# Side-chain changes in a minibinder against a tick Niemann-Pick C1 domain protein

The target is a Niemann-Pick C1 N-terminal domain-containing protein from hard ticks (Ixodidae), and the sequence shown may be one domain of it. The site consists mainly of helical segments and an adjoining loop.

Target sequence: MEASRATLLLVATLLLGYISHANAARCSMHGFCDTKKKLPCVYNSVPKPVTDQSARAIMKETCGDYFQIHGDSLCCDAAQIKQLANQVKALEGLGLRRCEACYANFQKLLCNMACSPHQGDFLQVVHYDEGPHEVAEIANFYVDYATMRDLYVSCINPRRFVRFAPLSFTICGEDYLNCTMKLWYGALGKRRVGLTSVDVTYEPVTNEAVFIGLREYRPFKDSMYGCNETVSGKTCVCEDCEAVCENTDDAMKPVPLST

Starting binder, 82 residues: MLALVEMILKAFEIIKEYGIEPSDADFFDVVTEDEDRAVVVHLPSLGGAYLVVVMNGKSYFIKTEEELEEFLENLKEILKEN

In silico complex, binder last:
Amino acid sequence: MEASRATLLLVATLLLGYISHANAARCSMHGFCDTKKKLPCVYNSVPKPVTDQSARAIMKETCGDYFQIHGDSLCCDAAQIKQLANQVKALEGLGLRRCEACYANFQKLLCNMACSPHQGDFLQVVHYDEGPHEVAEIANFYVDYATMRDLYVSCINPRRFVRFAPLSFTICGEDYLNCTMKLWYGALGKRRVGLTSVDVTYEPVTNEAVFIGLREYRPFKDSMYGCNETVSGKTCVCEDCEAVCENTDDAMKPVPLST
Amino acid sequence: MLALVEMILKAFEIIKEYGIEPSDADFFDVVTEDEDRAVVVHLPSLGGAYLVVVMNGKSYFIKTEEELEEFLENLKEILKEN
């Protein structure tokens, strides 16, 4: 065993290159490898261009100016974009659109989980079928704790009444009155719900990085709307957002008459 | 078998044929101990009927809450009918 100066320099150069590539765009999944079950391929490489114009139009309708923000190469293909569009559309039936802030926050989470060119930083495939193709089955989604909590808070309190028990209450099952953040995300991460292609474990992270063995993951982090914020010209009603009750002067505040 | 999202989307298609938007309907998710699922949509504008979409993709209109409760109690058997 020898460690020459040339060997040490080569190792240092490789480590520096590795550190630089740890910030590079990279996926964990791309495309479908089980088209019957709509399960994605394990794919640990660079994002691929989305060239289908119909899919690009659907992506703009579903996730906004995503290509302008992230470029033309994503961790999802045309078929996955169509699935994502259906998942986002269904959020209305899950009660999330009662509060536009909640809907927009969840839309942001789903769009980035499915398509972000940095998906490999925060999404770890932990179980896959090794058949003719590596078919992803279970993933850990590392989310910045504040991001994860702010989304939960924006969505959990839109209902003061149990009549439409938020999907989180219904999906939390028997413990709907105690639907904690952990239970809420646990319910929504189940593949049988259909908001994800695989079973997802949402892992809250308070640090800048998570190390699993030698692999570094950086949690997904983004700004989330408060439920009292106006999104697309809509603000949650007081019944769905307690902070709006404290701000009673939105649309009905009288205009001062004499100054 | 359909995921919850697929049942919701099917319910959207059905109520849209009656001119009903998702925001004007009451949606419920039902899960049994055996993890059988259905989406229930209460439709005040159709005389208070219920649309039920079950995980095998079939849909049903049910007129009363009592009939709905009986339907859901028998969901396991209903799913076995193909």

All structures and binding outcomes here are computed predictions, not measurements. Each trial changes the template, meaning the best binder so far, and is compared with it.

## Trial 1

Q: What does lysine in place of the binder's Glu6 do?

A: It comes out behind in the prediction. Glu6, in the first helix, has no stable target contact, and the variant cannot be placed reliably, so contacts do not explain the loss.

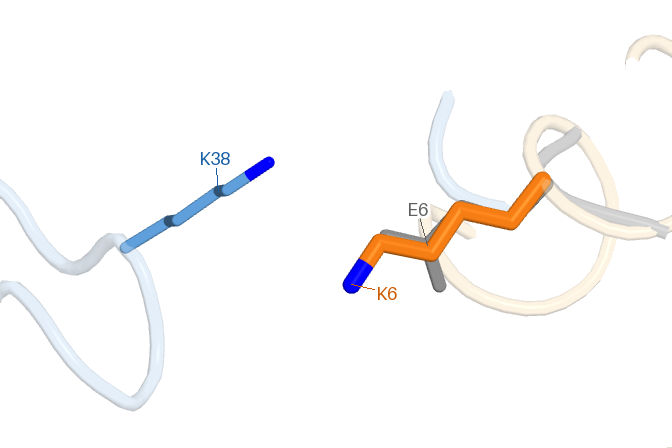
Lysine (orange) in place of Glu6 (gray), laid onto the template's pose, with target Lys38 (blue). These views use one predicted model apiece and draw its polar contacts as dashes; the text goes by what most predictions agree on, which may be fewer bonds.

## Trial 2

Q: How does lysine in place of the binder's Asp26 fare?

A: The prediction puts it behind. Asp26, on the first strand, only grazes target Phe164. With lysine the binding arrangement is uncertain, leaving the cause open.

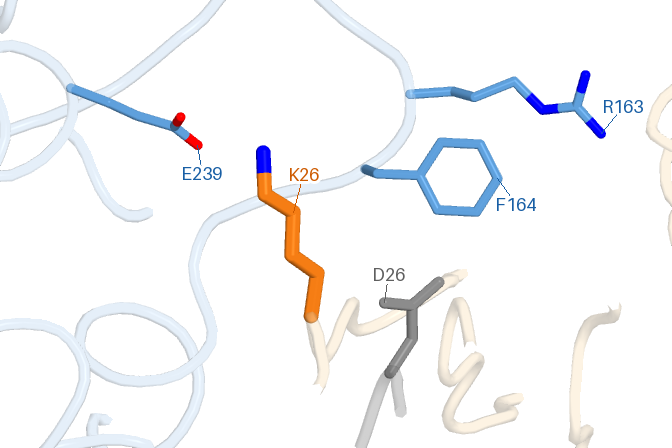
Lysine in place of Asp26, with target Arg163, Phe164 and Glu239.

## Trial 3

Q: What about serine in place of the binder's Arg37, with glutamate in place of Met55?

A: The pair comes out far ahead in the prediction and enters the template. Arg37, on the second strand, sits near target Arg192, so removing it plausibly relieves repulsion between positive charges. Ser37 has no stable target contact, nor does loop position 55 before or after. The binder shifts, bringing its Asp29 against target Leu167. Neither change can be credited alone.

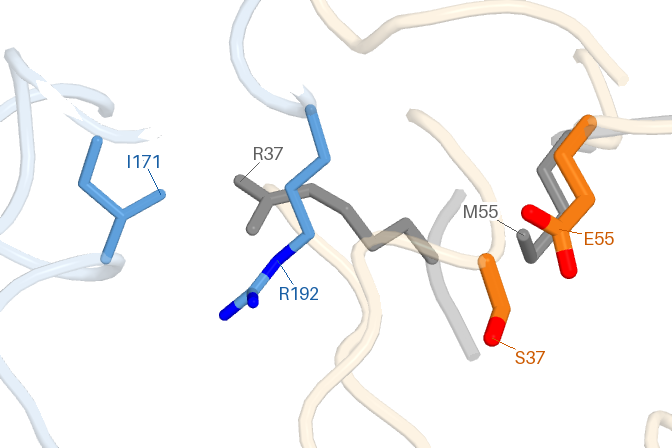
Serine in place of Arg37 and glutamate in place of Met55, with target Ile171 and Arg192.

## Trial 4

Q: What follows from phenylalanine in place of the binder's Ile8, with glutamate in place of Phe27?

A: Together they come out behind in the prediction. Ile8, in the first helix, fits against target Ala90, Gly93, Leu94 and Leu167; Phe8 meets Leu94 and Thr170 in a different pose. On the first strand, position 27 loses its contact with target Gly93. Either added bulk or the lost ring could be responsible.

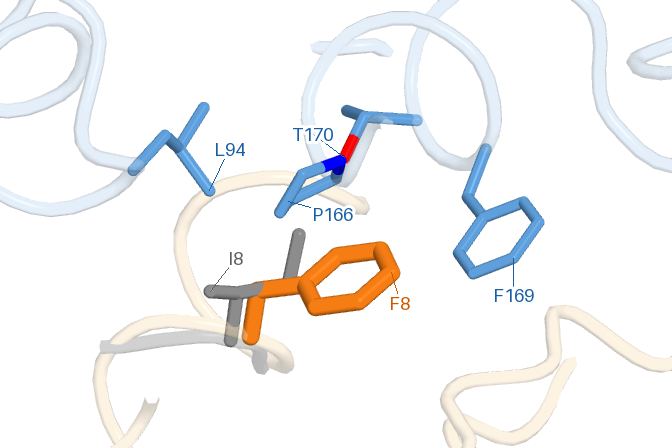
Phenylalanine in place of Ile8, the old binder laid onto the new pose, with target Leu94, Pro166, Phe169 and Thr170.

## Trial 5

Q: What does serine in place of the binder's Leu9 do?

A: It falls far behind in the prediction. Leu9, in the first helix, rests against target Asn86, Lys89 and Ala90, whereas serine meets Gly93 with the binder docked differently. A small polar group probably cannot replace leucine's nonpolar surface.

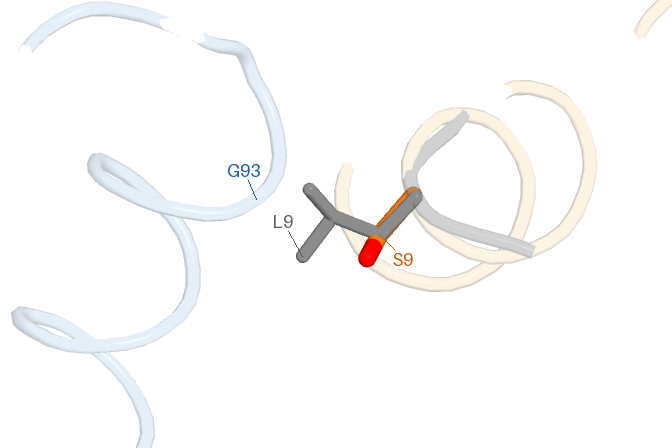
Serine in place of Leu9, the old binder laid onto the new pose, with target Gly93.

## Trial 6

Q: How does isoleucine in place of the binder's Glu69 fare?

A: It comes out about level in the prediction, and the template stays. Neither side chain at this second-helix position has a lasting target contact.

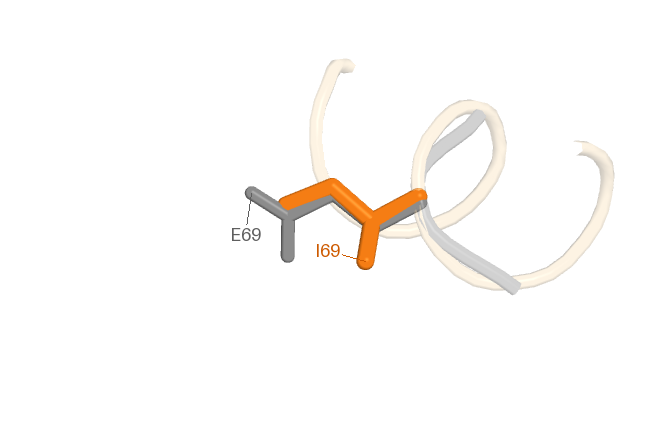
Isoleucine in place of Glu69, with no target residue near enough to draw.

## Trial 7

Q: What about tryptophan in place of the binder's Phe12?

A: In the prediction, this variant comes out behind. Phe12, in the first helix, lies against target Lys89 and Gly93; tryptophan only brushes Gly93. The binder shifts: its Val5 gains packing against target Val193, but its Leu4, Ile8 and Leu9 lose target Leu94, Ala90 and Asn86, respectively. The larger ring may unseat the helix.

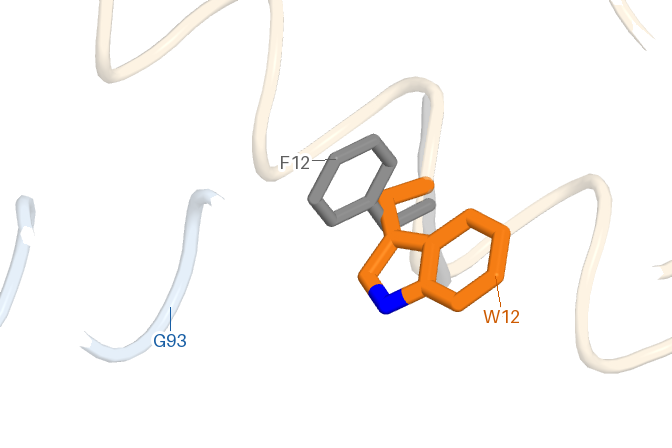
Tryptophan in place of Phe12, the old binder laid onto the new pose, with target Gly93.

## Trial 8

Q: What does asparagine in place of the binder's Ala3 do?

A: It comes out ahead in the prediction and is kept. Ala3, in the loop before the first helix, skims target Arg191 through Gly194. Asparagine settles against Arg192, Val193 and Gly194, suggesting that its longer reach helps.

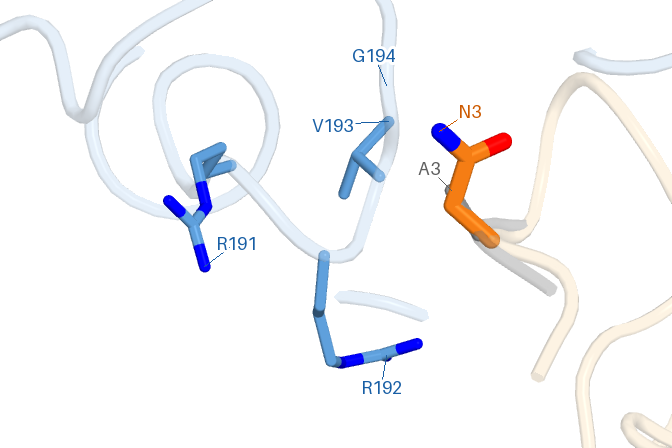
Asparagine in place of Ala3, with target Arg191, Arg192, Val193 and Gly194.

## Trial 9

Q: How does aspartate in place of the binder's Phe27 fare?

A: The prediction places it behind. Phe27 covers target Gly93, while aspartate merely grazes target Phe164. Glycine leaves the helix backbone exposed, a surface that probably suits a flat ring better than a short, charged group.

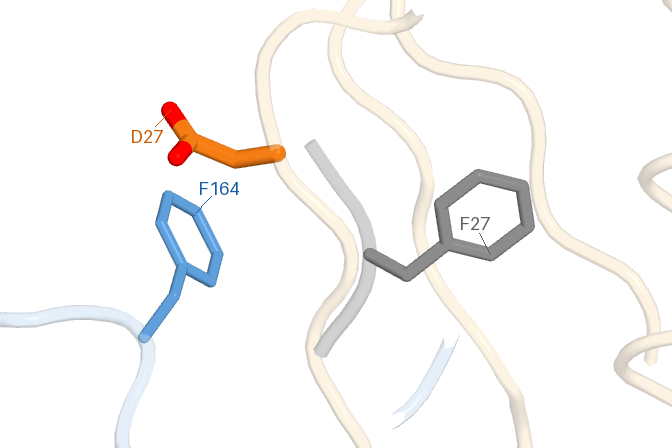
Aspartate in place of Phe27, the old binder laid onto the new pose, with target Phe164.

## Trial 10

Q: What follows from tyrosine in place of the binder's Phe12, with serine in place of Phe27?

A: This pair comes out far behind in the prediction. Tyr12 keeps the packing against target Lys89, though not Gly93, and hydrogen-bonds to the backbone of both. Ser27 loses Gly93 and hardly reaches target Phe161. The binder shifts, bringing its Lys16 near the like-charged target Lys89. This trial cannot separate the two changes.

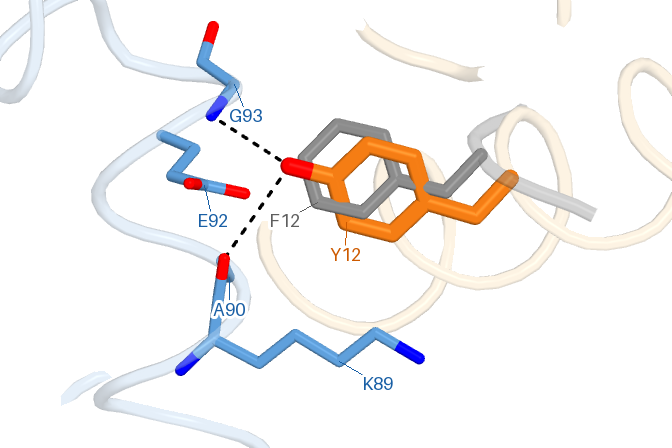
Tyrosine in place of Phe12, with target Lys89, Ala90, Glu92 and Gly93.

## Trial 11

Q: What about threonine in place of the binder's Val31, with leucine in place of Glu65?

A: They come out behind in the prediction. On the first strand, Val31 has no stable contact, while threonine meets target Phe169. In the second helix, position 65 trades a salt bridge with target Arg163 for packing against Phe164. The lost bridge may matter, but neither change is isolated.

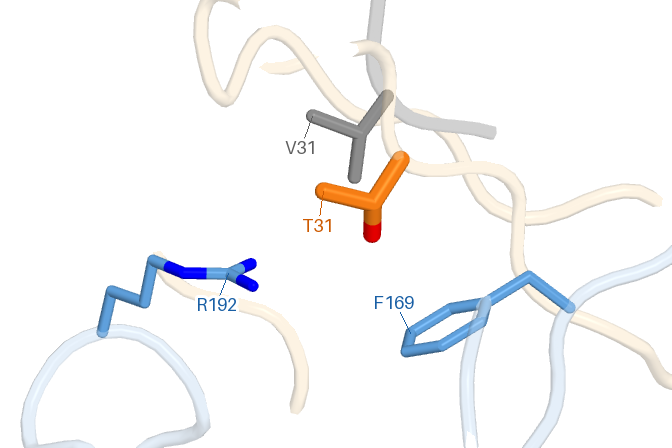
Threonine in place of Val31, with target Phe169 and Arg192.

## Trial 12

Q: What does tyrosine in place of the binder's Phe28 do?

A: The prediction has it roughly level, so it is not kept. On the first strand, packing against target Phe164 gives way to light touches on Arg163, Phe164 and Leu167. Binder Asp36 gains a salt bridge to target Arg192, while binder Asn3 loses target Gly194. These effects may cancel.

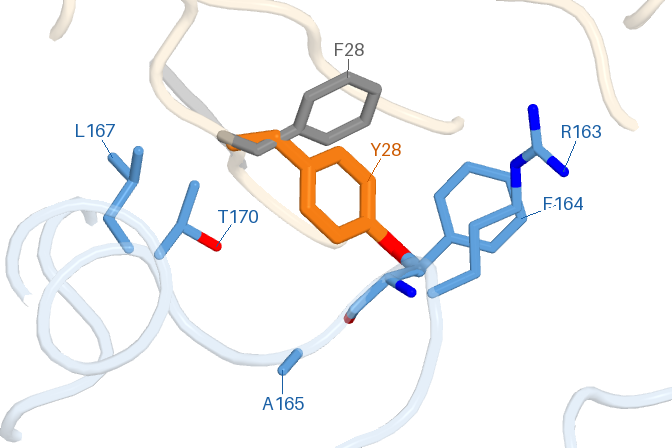
Tyrosine in place of Phe28, with target Arg163, Phe164, Ala165, Leu167 and Thr170.

## Trial 13

Q: How does aspartate in place of the binder's Leu4 fare?

A: It comes out far behind in the prediction. Leu4, in the first helix, nestles against target Leu94 and Val193 and makes backbone hydrogen bonds with Arg192 and Val193. Aspartate adds a salt bridge to Arg192 but loses the Leu94 contact and the Val193 hydrogen bond. Charge pairing apparently cannot compensate in this nonpolar spot.

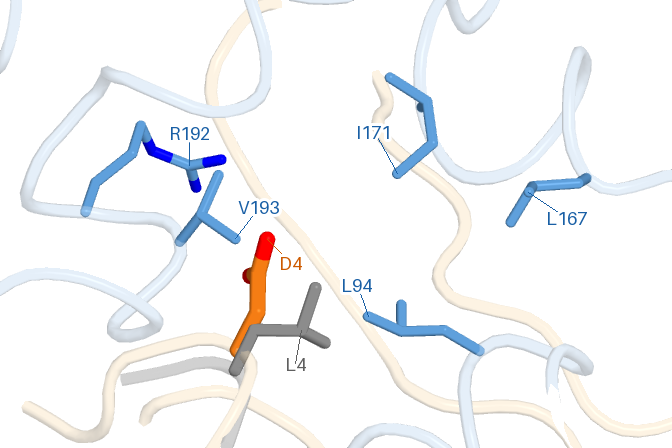
Aspartate in place of Leu4, with target Leu94, Leu167, Ile171, Arg192 and Val193.

## Trial 14

Q: What about tryptophan in place of the binder's Asp29?

A: This change comes out ahead in the prediction and joins the template. Asp29, on the first strand, lies against target Leu167 and Ile171; tryptophan instead covers Arg192 and Val193, whose carbon-rich surfaces plausibly suit a broad ring. Target Arg192 also gains a backbone hydrogen bond with binder Glu35 and a salt bridge with binder Glu55, although binder Glu65 loses its bridge to target Arg163.

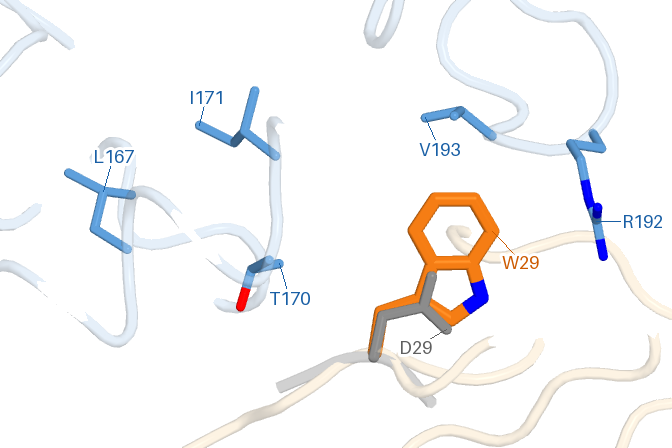
Tryptophan in place of Asp29, with target Leu167, Thr170, Ile171, Arg192 and Val193.

## Trial 15

Q: What does tryptophan in place of the binder's Glu35 do?

A: It ends up behind in the prediction. This second-strand position keeps its backbone hydrogen bond to target Arg192 but swaps the salt bridge for packing against Lys190 and Arg192. Binder Trp29 also loses contact with that arginine. Charge seems more useful here than bulk.

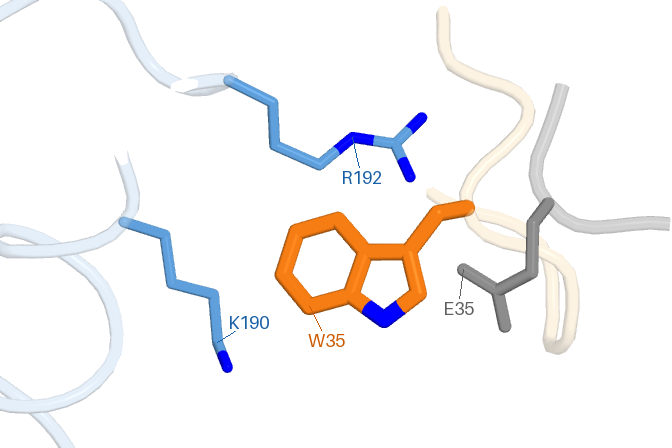
Tryptophan in place of Glu35, with target Lys190 and Arg192.

## Trial 16

Q: How does glutamate in place of the binder's Val31 fare?

A: The variant comes out behind in the prediction. Val31 only brushes target Arg192. Glutamate forms a salt bridge with it, but binder Glu35 loses its own, suggesting that the acids compete for one partner.

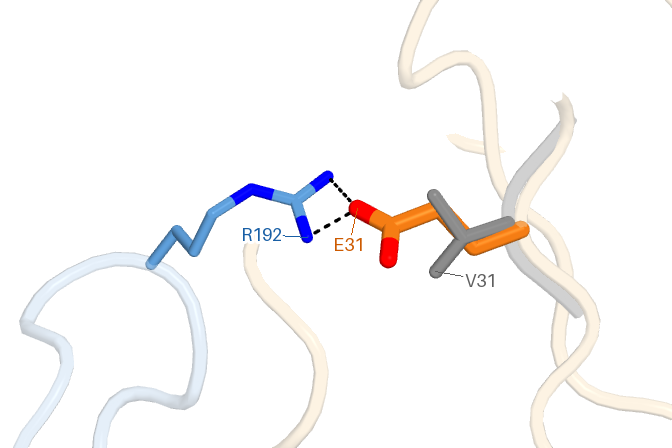
Glutamate in place of Val31, with target Arg192.

## Trial 17

Q: What about tyrosine in place of the binder's Phe12, on its own?

A: It comes out about level in the prediction and is not kept. Tyrosine retains packing against target Lys89 and Gly93, hydrogen-bonds to their backbone and reaches Ala90. Binder Leu9 loses target Ala90, while binder Glu65 regains its bridge to target Arg163. This points toward Ser27 as the main liability in trial 10, although the templates differ.

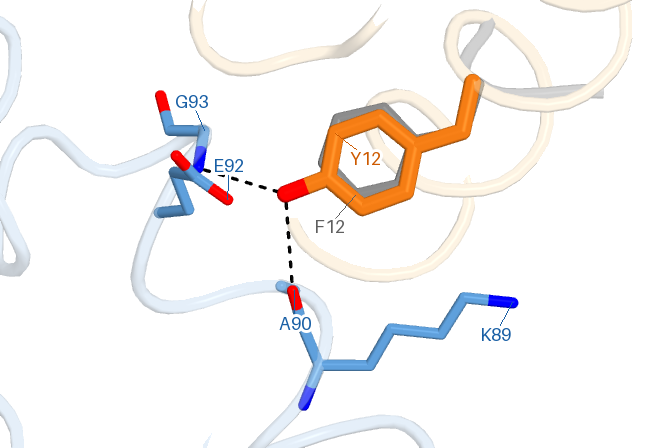
Tyrosine in place of Phe12, with target Lys89, Ala90, Glu92 and Gly93.

## The resulting binder

The best design overall comes from trial 14 and stands far ahead of the start in the prediction, with a confidently modelled interface. It carries Asn3, Trp29, Ser37 and Glu55.

Final sequence: MLNLVEMILKAFEIIKEYGIEPSDADFFWVVTEDEDSAVVVHLPSLGGAYLVVVENGKSYFIKTEEELEEFLENLKEILKEN

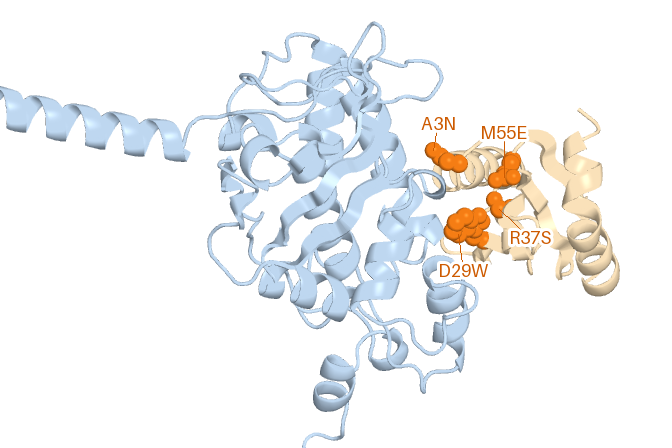
The final complex, target pale blue and binder pale orange, with side chains that differ from the start as orange spheres.

## What this target wants

The predictions favor a nonpolar helix face, formed by binder Leu4, Val5, Ile8, Leu9 and Phe12, against the target's Asn86 to Leu94 stretch and Val193 to Leu195. Binder positions 4 and 5 add backbone hydrogen bonds, and asparagine at 3 extends the contact. Target Gly93 appears to suit flat rings: phenylalanine or tyrosine at binder position 12, and phenylalanine at 27.

Around target Arg192, the favored binder has tryptophan at 29, glutamates at 35 and 55, and no positive charge at 37.

The predictions disfavor small polar or acidic replacements at binder positions 4, 9 and 27, tryptophan at 12 or 35, and lysine at 6 or 26. They also caution against adding a salt bridge at the cost of existing contacts, as at positions 4 and 31.